# Reading a nanobody interface with a PqqD family protein

Our target was a PqqD family protein from Ignavibacteriota, possibly one domain of a longer chain. Its binding site combined exposed strands, a neighbouring helical surface and a few loop residues.

The target sequence: MSTFFIPENLAVSDSGFLFLPNTGETFSLNEMGRVIFRMLQQKRSEEEIIAEICSEYQVDRSIVSRDVDDFVSQLKNYSLIKVA

The starting nanobody: QVQLQESGGGLVMTGGSLRLSCAVSGRTSGIYAMAWFRQAPGKEREFVSGMVLSDGRTYSADSVKDRFTISRDKTKNTVYLQMNSLKPEDTAVYYCAAVRNAPLVLMGDEEEYDYWGQGTQVTVSS

A model of the two together, with the target as the first chain:
Amino acid sequence: MSTFFIPENLAVSDSGFLFLPNTGETFSLNEMGRVIFRMLQQKRSEEEIIAEICSEYQVDRSIVSRDVDDFVSQLKNYSLIKVA
Amino acid sequence: QVQLQESGGGLVMTGGSLRLSCAVSGRTSGIYAMAWFRQAPGKEREFVSGMVLSDGRTYSADSVKDRFTISRDKTKNTVYLQMNSLKPEDTAVYYCAAVRNAPLVLMGDEEEYDYWGQGTQVTVSS
């Protein structure tokens, strides 16, 4: 399946702010957003991310799948990740 | 279920200061971030300054970042905007806004914000 990568121009802080220098846009990530984003930084696939969250948090897979898909779609829309 | 009420606007001379307040009431436990926006006559509403409530991180628009400060009083459930060194260009209706918890929030995009106050007028004269 698809592999994602983080654009070189994206600034990321430990506190969860993302900054795009080209647009001046600043994004915040909540706790779950930071967890997912770190797995994307580790080159994990969407399917791997869903499985890890289901295992770690004991949440229904259909809910996790939808939420991860929505989050990844938002990241792609804002160019915070790219498809390899 | 969340209500926001701004106060503290008014008429002030160039170089002066004002502090705006945003009182938050209702079901506030699900609010992730709050921000100030402003709308000058004939212009689109624009982001001024915002805060992530859980950890206090702040972000301000470049045009105001060295003059305006967002802060919070947790005991009063109130967010403030301290505006110093005011200029005529700061004349606008200032709005308080709040966004529900979400994994990713574009801090300066008004479409992200679910709840809005009615606004308070700030007028900066020469």
């Amino acid at each position: 399946m698809s592999t994602f990568f983080i654009p070189e121009n994206l600034a990321v802080s430990d506190s969860g702010f993302l900054f795009l220098p080209n647009t001046g846009e600043t994004f915040s990530l909540n706790e779950m957003g930071r967890v997912i984003f770190r797995m994307l930084q580790q080159k994990r696939s969407e399917e791997e991310i869903i499985a890890e969250i289901c295992s770690e948090y004991q949440v229904d897979r259909s809910i996790v799948s939808r939420d991860v898909d929505d989050f990844v779609s938002q990241l792609k829309n804002y160019s915070l990740i790219k498809v390899a | 279920q969340v209500q926001l009420q701004e106060s503290g606007g008014g008429l002030v001379m160039t170089g002066g200061s004002l502090r705006l307040s945003c009182a938050v009431s209702g079901r506030t436990s699900g609010i992730y971030a709050m921000a100030w926006f402003r709308q000058a006559p004939g212009k689109e509403r624009e982001f001024v300054s915002g805060m992530v409530l859980s950890d206090g991180r702040t972000y301000s628009a470049d045009s105001v970042k060295d003059r305006f400060t967002i802060s919070r009083d947790k005991t009063k459930n109130t967010v403030y905007l301290q505006m110093n060194s005011l200029k005529p260009e700061d004349t606008a209706v200032y709005y308080c806004a709040a966004v529900r918890n979400a994994p990713l929030v574009l801090m300066g995009d008004e479409e992200e914000y679910d709840y809005w106050g009615q606004g308070t007028q700030v007028t900066v004269s020469s």

Numbering ran sequentially along each chain, not by an antibody scheme. All structures and outcomes here were model predictions, and none was checked by experiment.

The nanobody's CDR3 loop lay along the target strand from T26 to S28, hydrogen bonding backbone to backbone, and reached the helix carrying target F71 and Y78. CDR1 sat by target S28 and N30, and CDR2 by target F17. Each mutant was built on, and compared with, the best design so far, which I'll call the reference.

## CDR1 and the helical pocket

We began with Y32K. The binder's tyrosine lay against target S28 and N30, hydrogen bonding to S28 and the backbone of L29. The substitution was predicted to impair binding severely, and no reliable binding mode emerged. A flexible, charged lysine probably could not stand in for a flat polar ring.

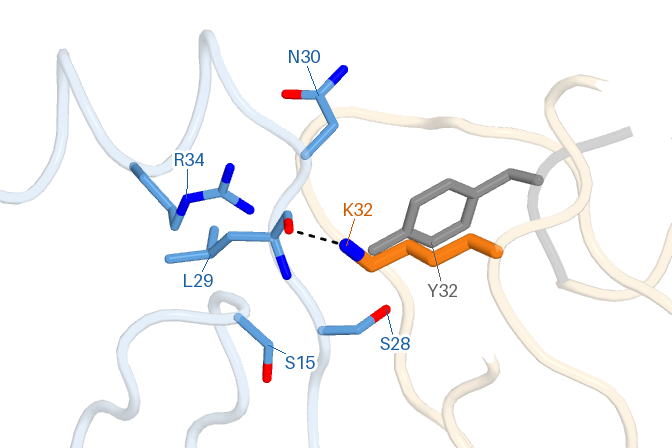
Y32K near target S28, L29 and N30, with the old side chain gray, the new one orange and target residues blue. Only one of the repeated predictions is pictured each time, with dashes for its possible hydrogen bonds; only those that persist from model to model count as bonds in the text.

Next came L104D with L106W, in CDR3. Binder L104 filled a largely hydrophobic pocket of target F27, L29, F71, Q74, L75, Y78 and L80, while L106 rested on target E25, F27 and Y78. Computed binding went down sharply, leaving the nanobody's placement uncertain. Burying a carboxylate was a likely cost, though the bulky tryptophan could have contributed.

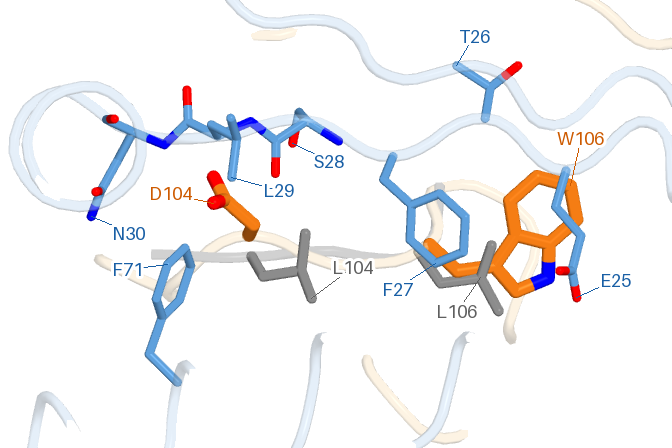
L104D and L106W, overlaid on the earlier pose, near target E25, F27 and F71.

L104N changed that pocket leucine alone. This mutant was far less likely to bind, by the model, and had no dependable pose. Asparagine is close to leucine in size, so the pocket apparently needed a nonpolar occupant.

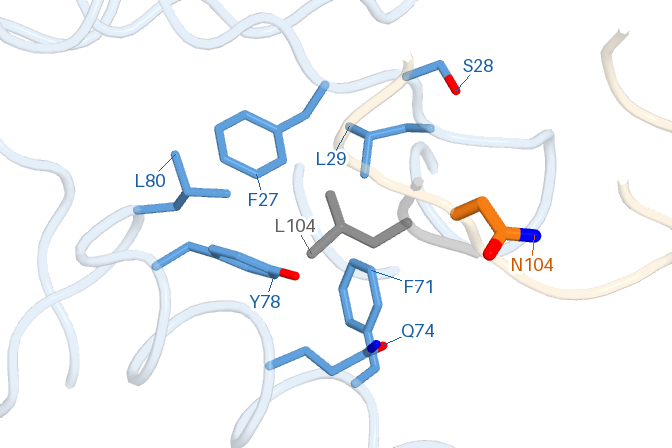
L104N, overlaid on the earlier pose, among target F27, L29, F71 and Y78.

L104N was then paired with A102P, at an alanine whose backbone hydrogen bonded to target N30. The pair underperformed badly in silico, with no convincing complex. Since L104N did that by itself, we learned little about the proline.

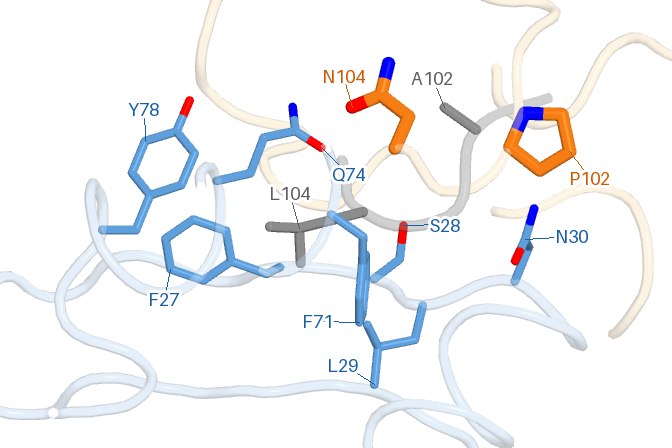
L104N and A102P, overlaid on the earlier pose, near target F27, N30 and F71.

Another mutant combined R57Q, L104F and V105Y. Binder R57 touched target S15 and F17, close to the like-charged R34; L104 held the pocket; and V105 paired its backbone with target S28. The set was predicted to be very damaging, and the model could not place it reliably. The two rings may have crowded the interface, but no substitution was isolated.

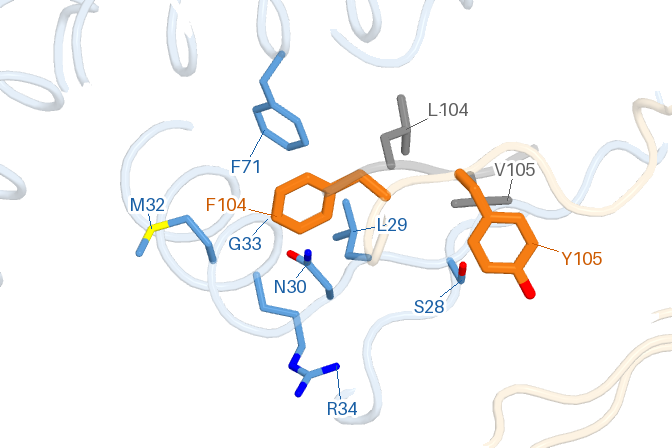
L104F and V105Y, overlaid on the earlier pose, near target S28, L29 and F71.

## CDR2 and the strand edge

R57V replaced only that arginine beside target S15, F17 and R34. It was predicted to be tolerated, with essentially no change, so the reference stayed. Valine still touched F17, and relief of charge repulsion may have offset the lost S15 contact.

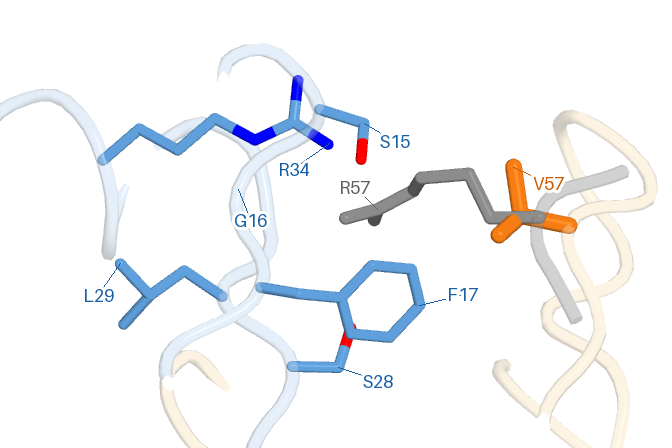
R57V beside target S15, F17 and R34.

Y32F, Y59D and P103Y came together. Binder Y32 hydrogen bonded to target S28 and L29; Y59 lay on target T26 and bonded to the G24 backbone; and P103 touched target F71 while pairing its backbone with N30. Computed binding fell steeply, and no trustworthy pose remained. Lost hydroxyls, a new charge or a reshaped CDR3 could each have been responsible.

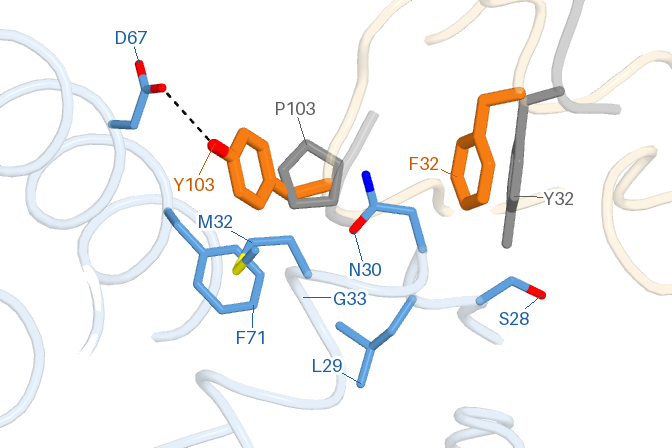
P103Y and Y32F near target S28, N30 and F71.

Then we had A102T with L106V. The binder's alanine bonded through its backbone to target N30, and the leucine covered target E25, F27 and Y78. The pair was predicted to improve binding and became the reference. Both positions kept their contacts, and binder R57 gained a hydrogen bond to target S28. Beta-branched side chains may have steadied the extended loop, but neither could be credited alone.

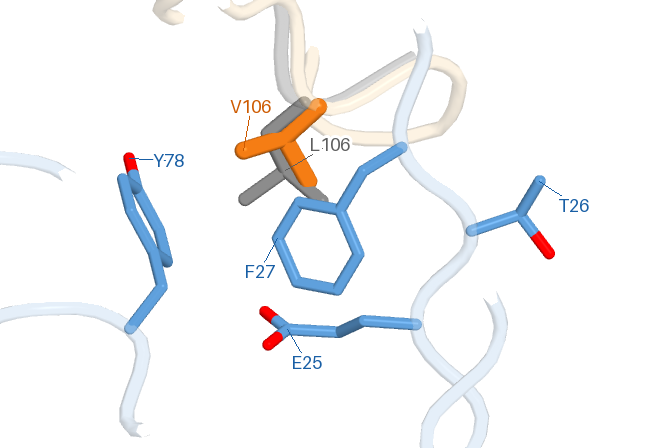
L106V against target E25, F27 and Y78.

On that background came D55E, L104Y and V105L. Binder D55 now formed a salt bridge with target R34, L104 occupied the pocket, and V105 paired with target S28. The model judged this mutant much less likely to bind and found no settled pose. Tyrosine may have been too large for the pocket, although its companions clouded that reading.

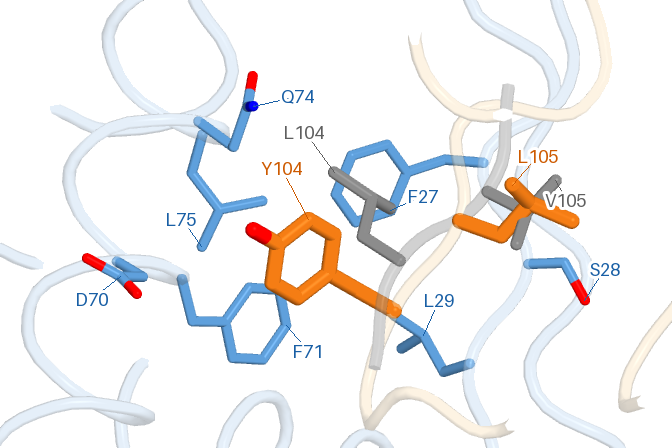
L104Y and V105L near target F27, S28, F71 and L75.

## Around target S28, F17 and Y78

Y32H revisited the CDR1 tyrosine that bonded to target S28 and the L29 backbone and lay against N30. It outperformed the reference in silico and was carried forward. Histidine kept the S28 hydrogen bond and nestled against S28, L29 and N30, although the L29 backbone bond went, as did those from binder R57 to target S28 and binder E112 to target Y78. A compact polar ring seemingly fitted this spot better, offering a flat face that lysine lacked.

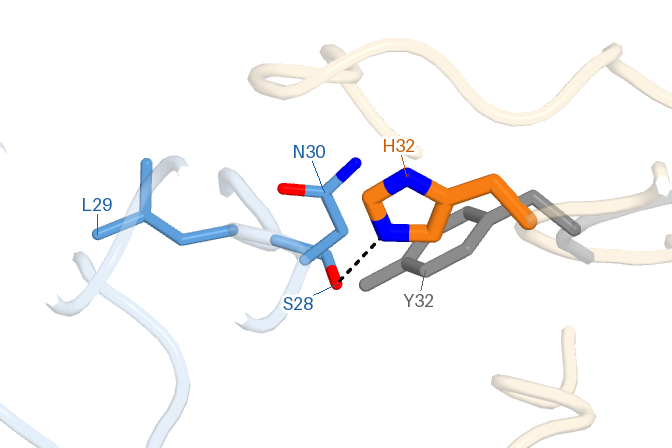
Y32H beside target S28, L29 and N30.

T58S was tried with V106T. Binder T58 only grazed target F17, whereas V106 now leaned on target F27 and Y78. Computed binding went down. Serine still brushed F17, but threonine at 106 kept only F27, suggesting that a hydroxyl suited this aromatic patch less well than a methyl.

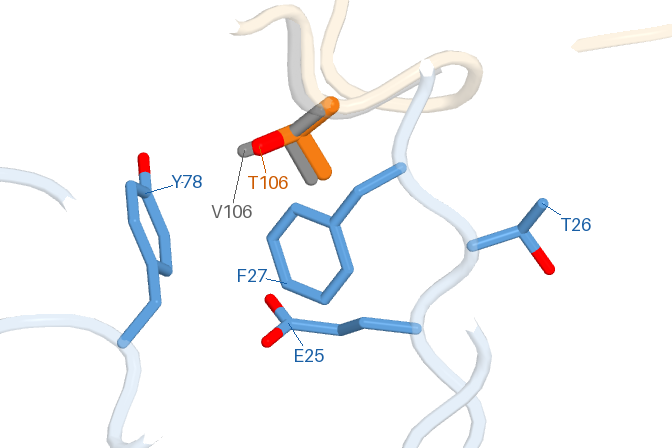
V106T near target F27 and Y78.

T58S appeared again with Y59F and D109E. Binder T58 and D109 just brushed target F17 and Y78, respectively, while Y59 now touched target F17 and T26 and hydrogen bonded to T26. Computed binding held about level, and the reference was retained. Phenylalanine kept the packing without the hydrogen bond, and E109 approached the like-charged target E25. The hydroxyl at 59 therefore looked dispensable, and V106T the likelier cause of the previous drop.

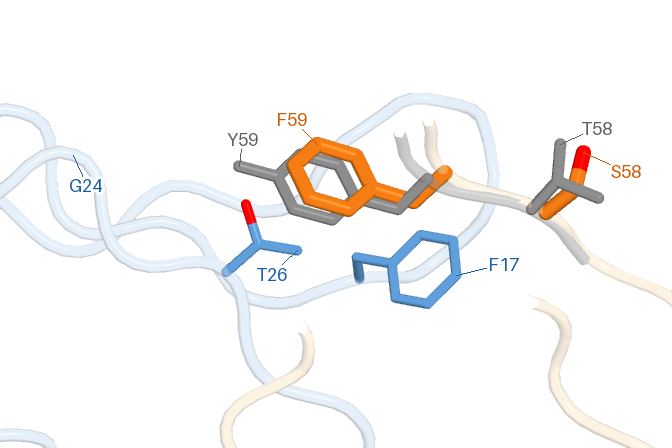
Y59F and T58S near target F17, G24 and T26.

Y59P, T102S and L104E altered the binder's ring on target F17 and T26, its threonine bonded to target N30, and its pocket leucine. The combination was predicted to impair binding heavily, with no credible complex. A charge in the pocket was again a plausible cause, though proline might also have distorted the strand beside CDR2.

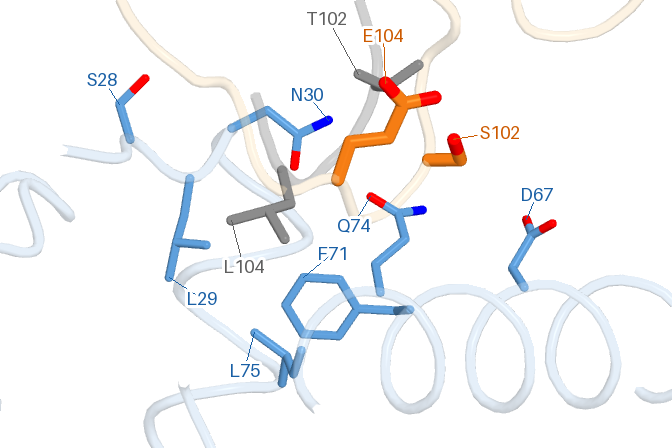
L104E and T102S near target L29, N30, F71 and L75.

R57K came with V106I. Binder R57, still near target R34, touched S15 and F17 and now hydrogen bonded to the S15 and G16 backbones; V106 rested on target F27 and Y78. This mutant underperformed by a wide margin in silico. Lysine kept the packing but lost the hydrogen bonds, isoleucine retained both aromatic contacts, and binder D55 regained its salt bridge with target R34. The contacts did not explain so large a drop, especially as valine had earlier been tolerated at 57.

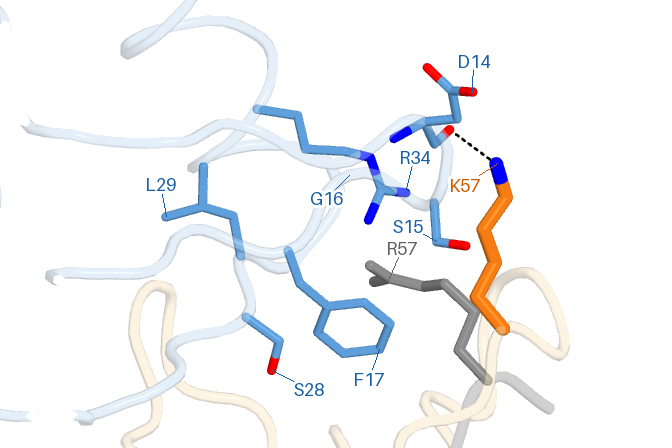
R57K beside target S15, G16, F17 and R34.

## The loops at target S15 and N30

D55N, N101D and V106L arrived together. In the reference, binder D55 had no stable partner, N101 hydrogen bonded to target N30, and V106 touched target F27 and Y78. The trio was predicted to be advantageous and became the new reference. N55 bonded to the target S15 backbone, D101 kept the N30 bond, and the restored leucine also reached target E25. Binder E112 recovered its bond to target Y78, and R57 no longer sat near target R34, while Y59 lost its F17 contact and T26 hydrogen bond. Asparagine can donate to a backbone carbonyl where aspartate cannot, which may have helped, but the credit could not be divided.

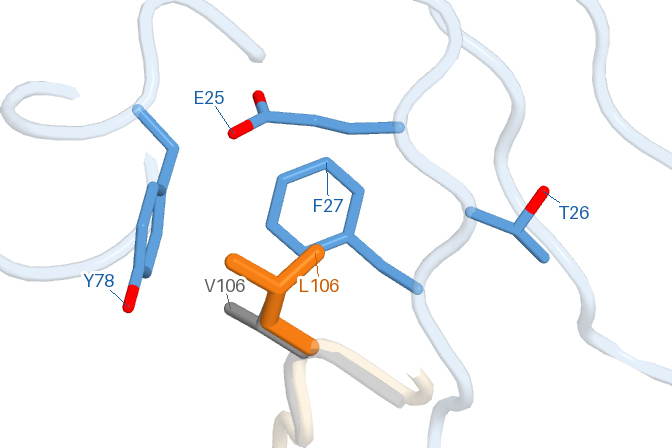
V106L against target E25, F27 and Y78.

T102V swapped a hydroxyl for a methyl on the binder residue whose backbone bonded to target N30. By the model, it was less likely to bind. The backbone bond survived and binder L104 picked up a contact with target L29, but neighbouring D101 lost its bond to N30. The threonine hydroxyl may have helped organize this turn.

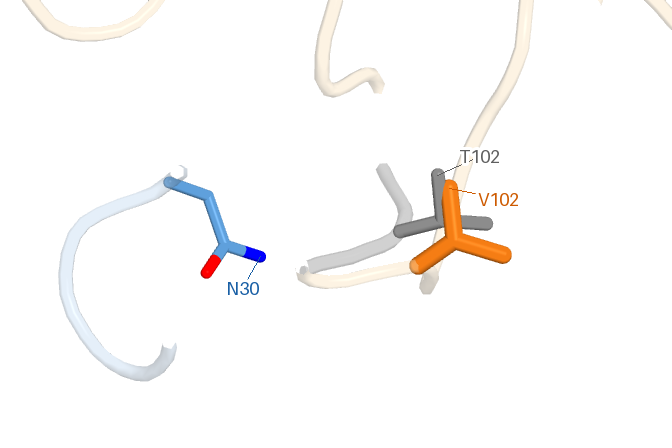
T102V beside target N30.

## What this target wants

The best design carried Y32H, D55N, N101D and A102T, with leucine back at 106. It far outperformed the starting nanobody in silico, and its interface was predicted with confidence.

Its sequence: QVQLQESGGGLVMTGGSLRLSCAVSGRTSGIHAMAWFRQAPGKEREFVSGMVLSNGRTYSADSVKDRFTISRDKTKNTVYLQMNSLKPEDTAVYYCAAVRDTPLVLMGDEEEYDYWGQGTQVTVSS

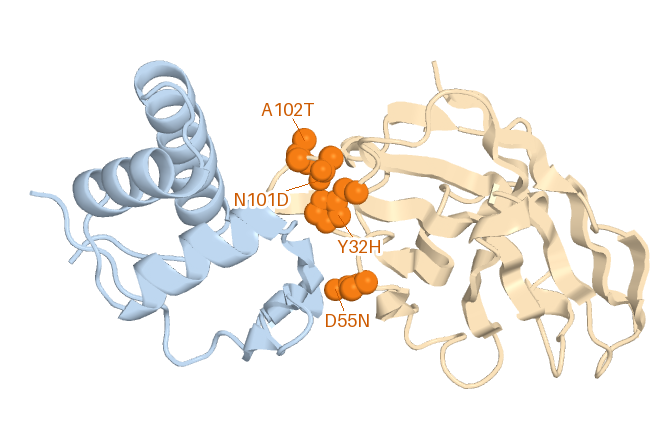
The whole final complex, with the target pale blue, the binder pale orange and side chains that differ from the start as orange spheres.

The predictions favored a CDR3 whose backbone, at binder positions 103, 105 and 107, paired with target N30, S28 and T26, and whose L104 filled the pocket between strand and helix. Every mutant replacing that leucine fared far worse, though only asparagine was tested alone. They also favored an aliphatic residue, leucine or valine, at 106 against target F27 and Y78.

Around target S28 and N30, the model preferred polar side chains: histidine at binder 32, and threonine over valine at 102, beside a hydrogen-bonding residue at 101. Near target S15 and F17 it was more permissive, accepting valine at 57 and, in combination, phenylalanine at 59, while asparagine at 55 belonged to a favorable set. The predictions argued against polar or charged groups at 104 and lysine at 32 and, less certainly, against aromatic rings at 104, threonine at 106 and the pairing of K57 with I106.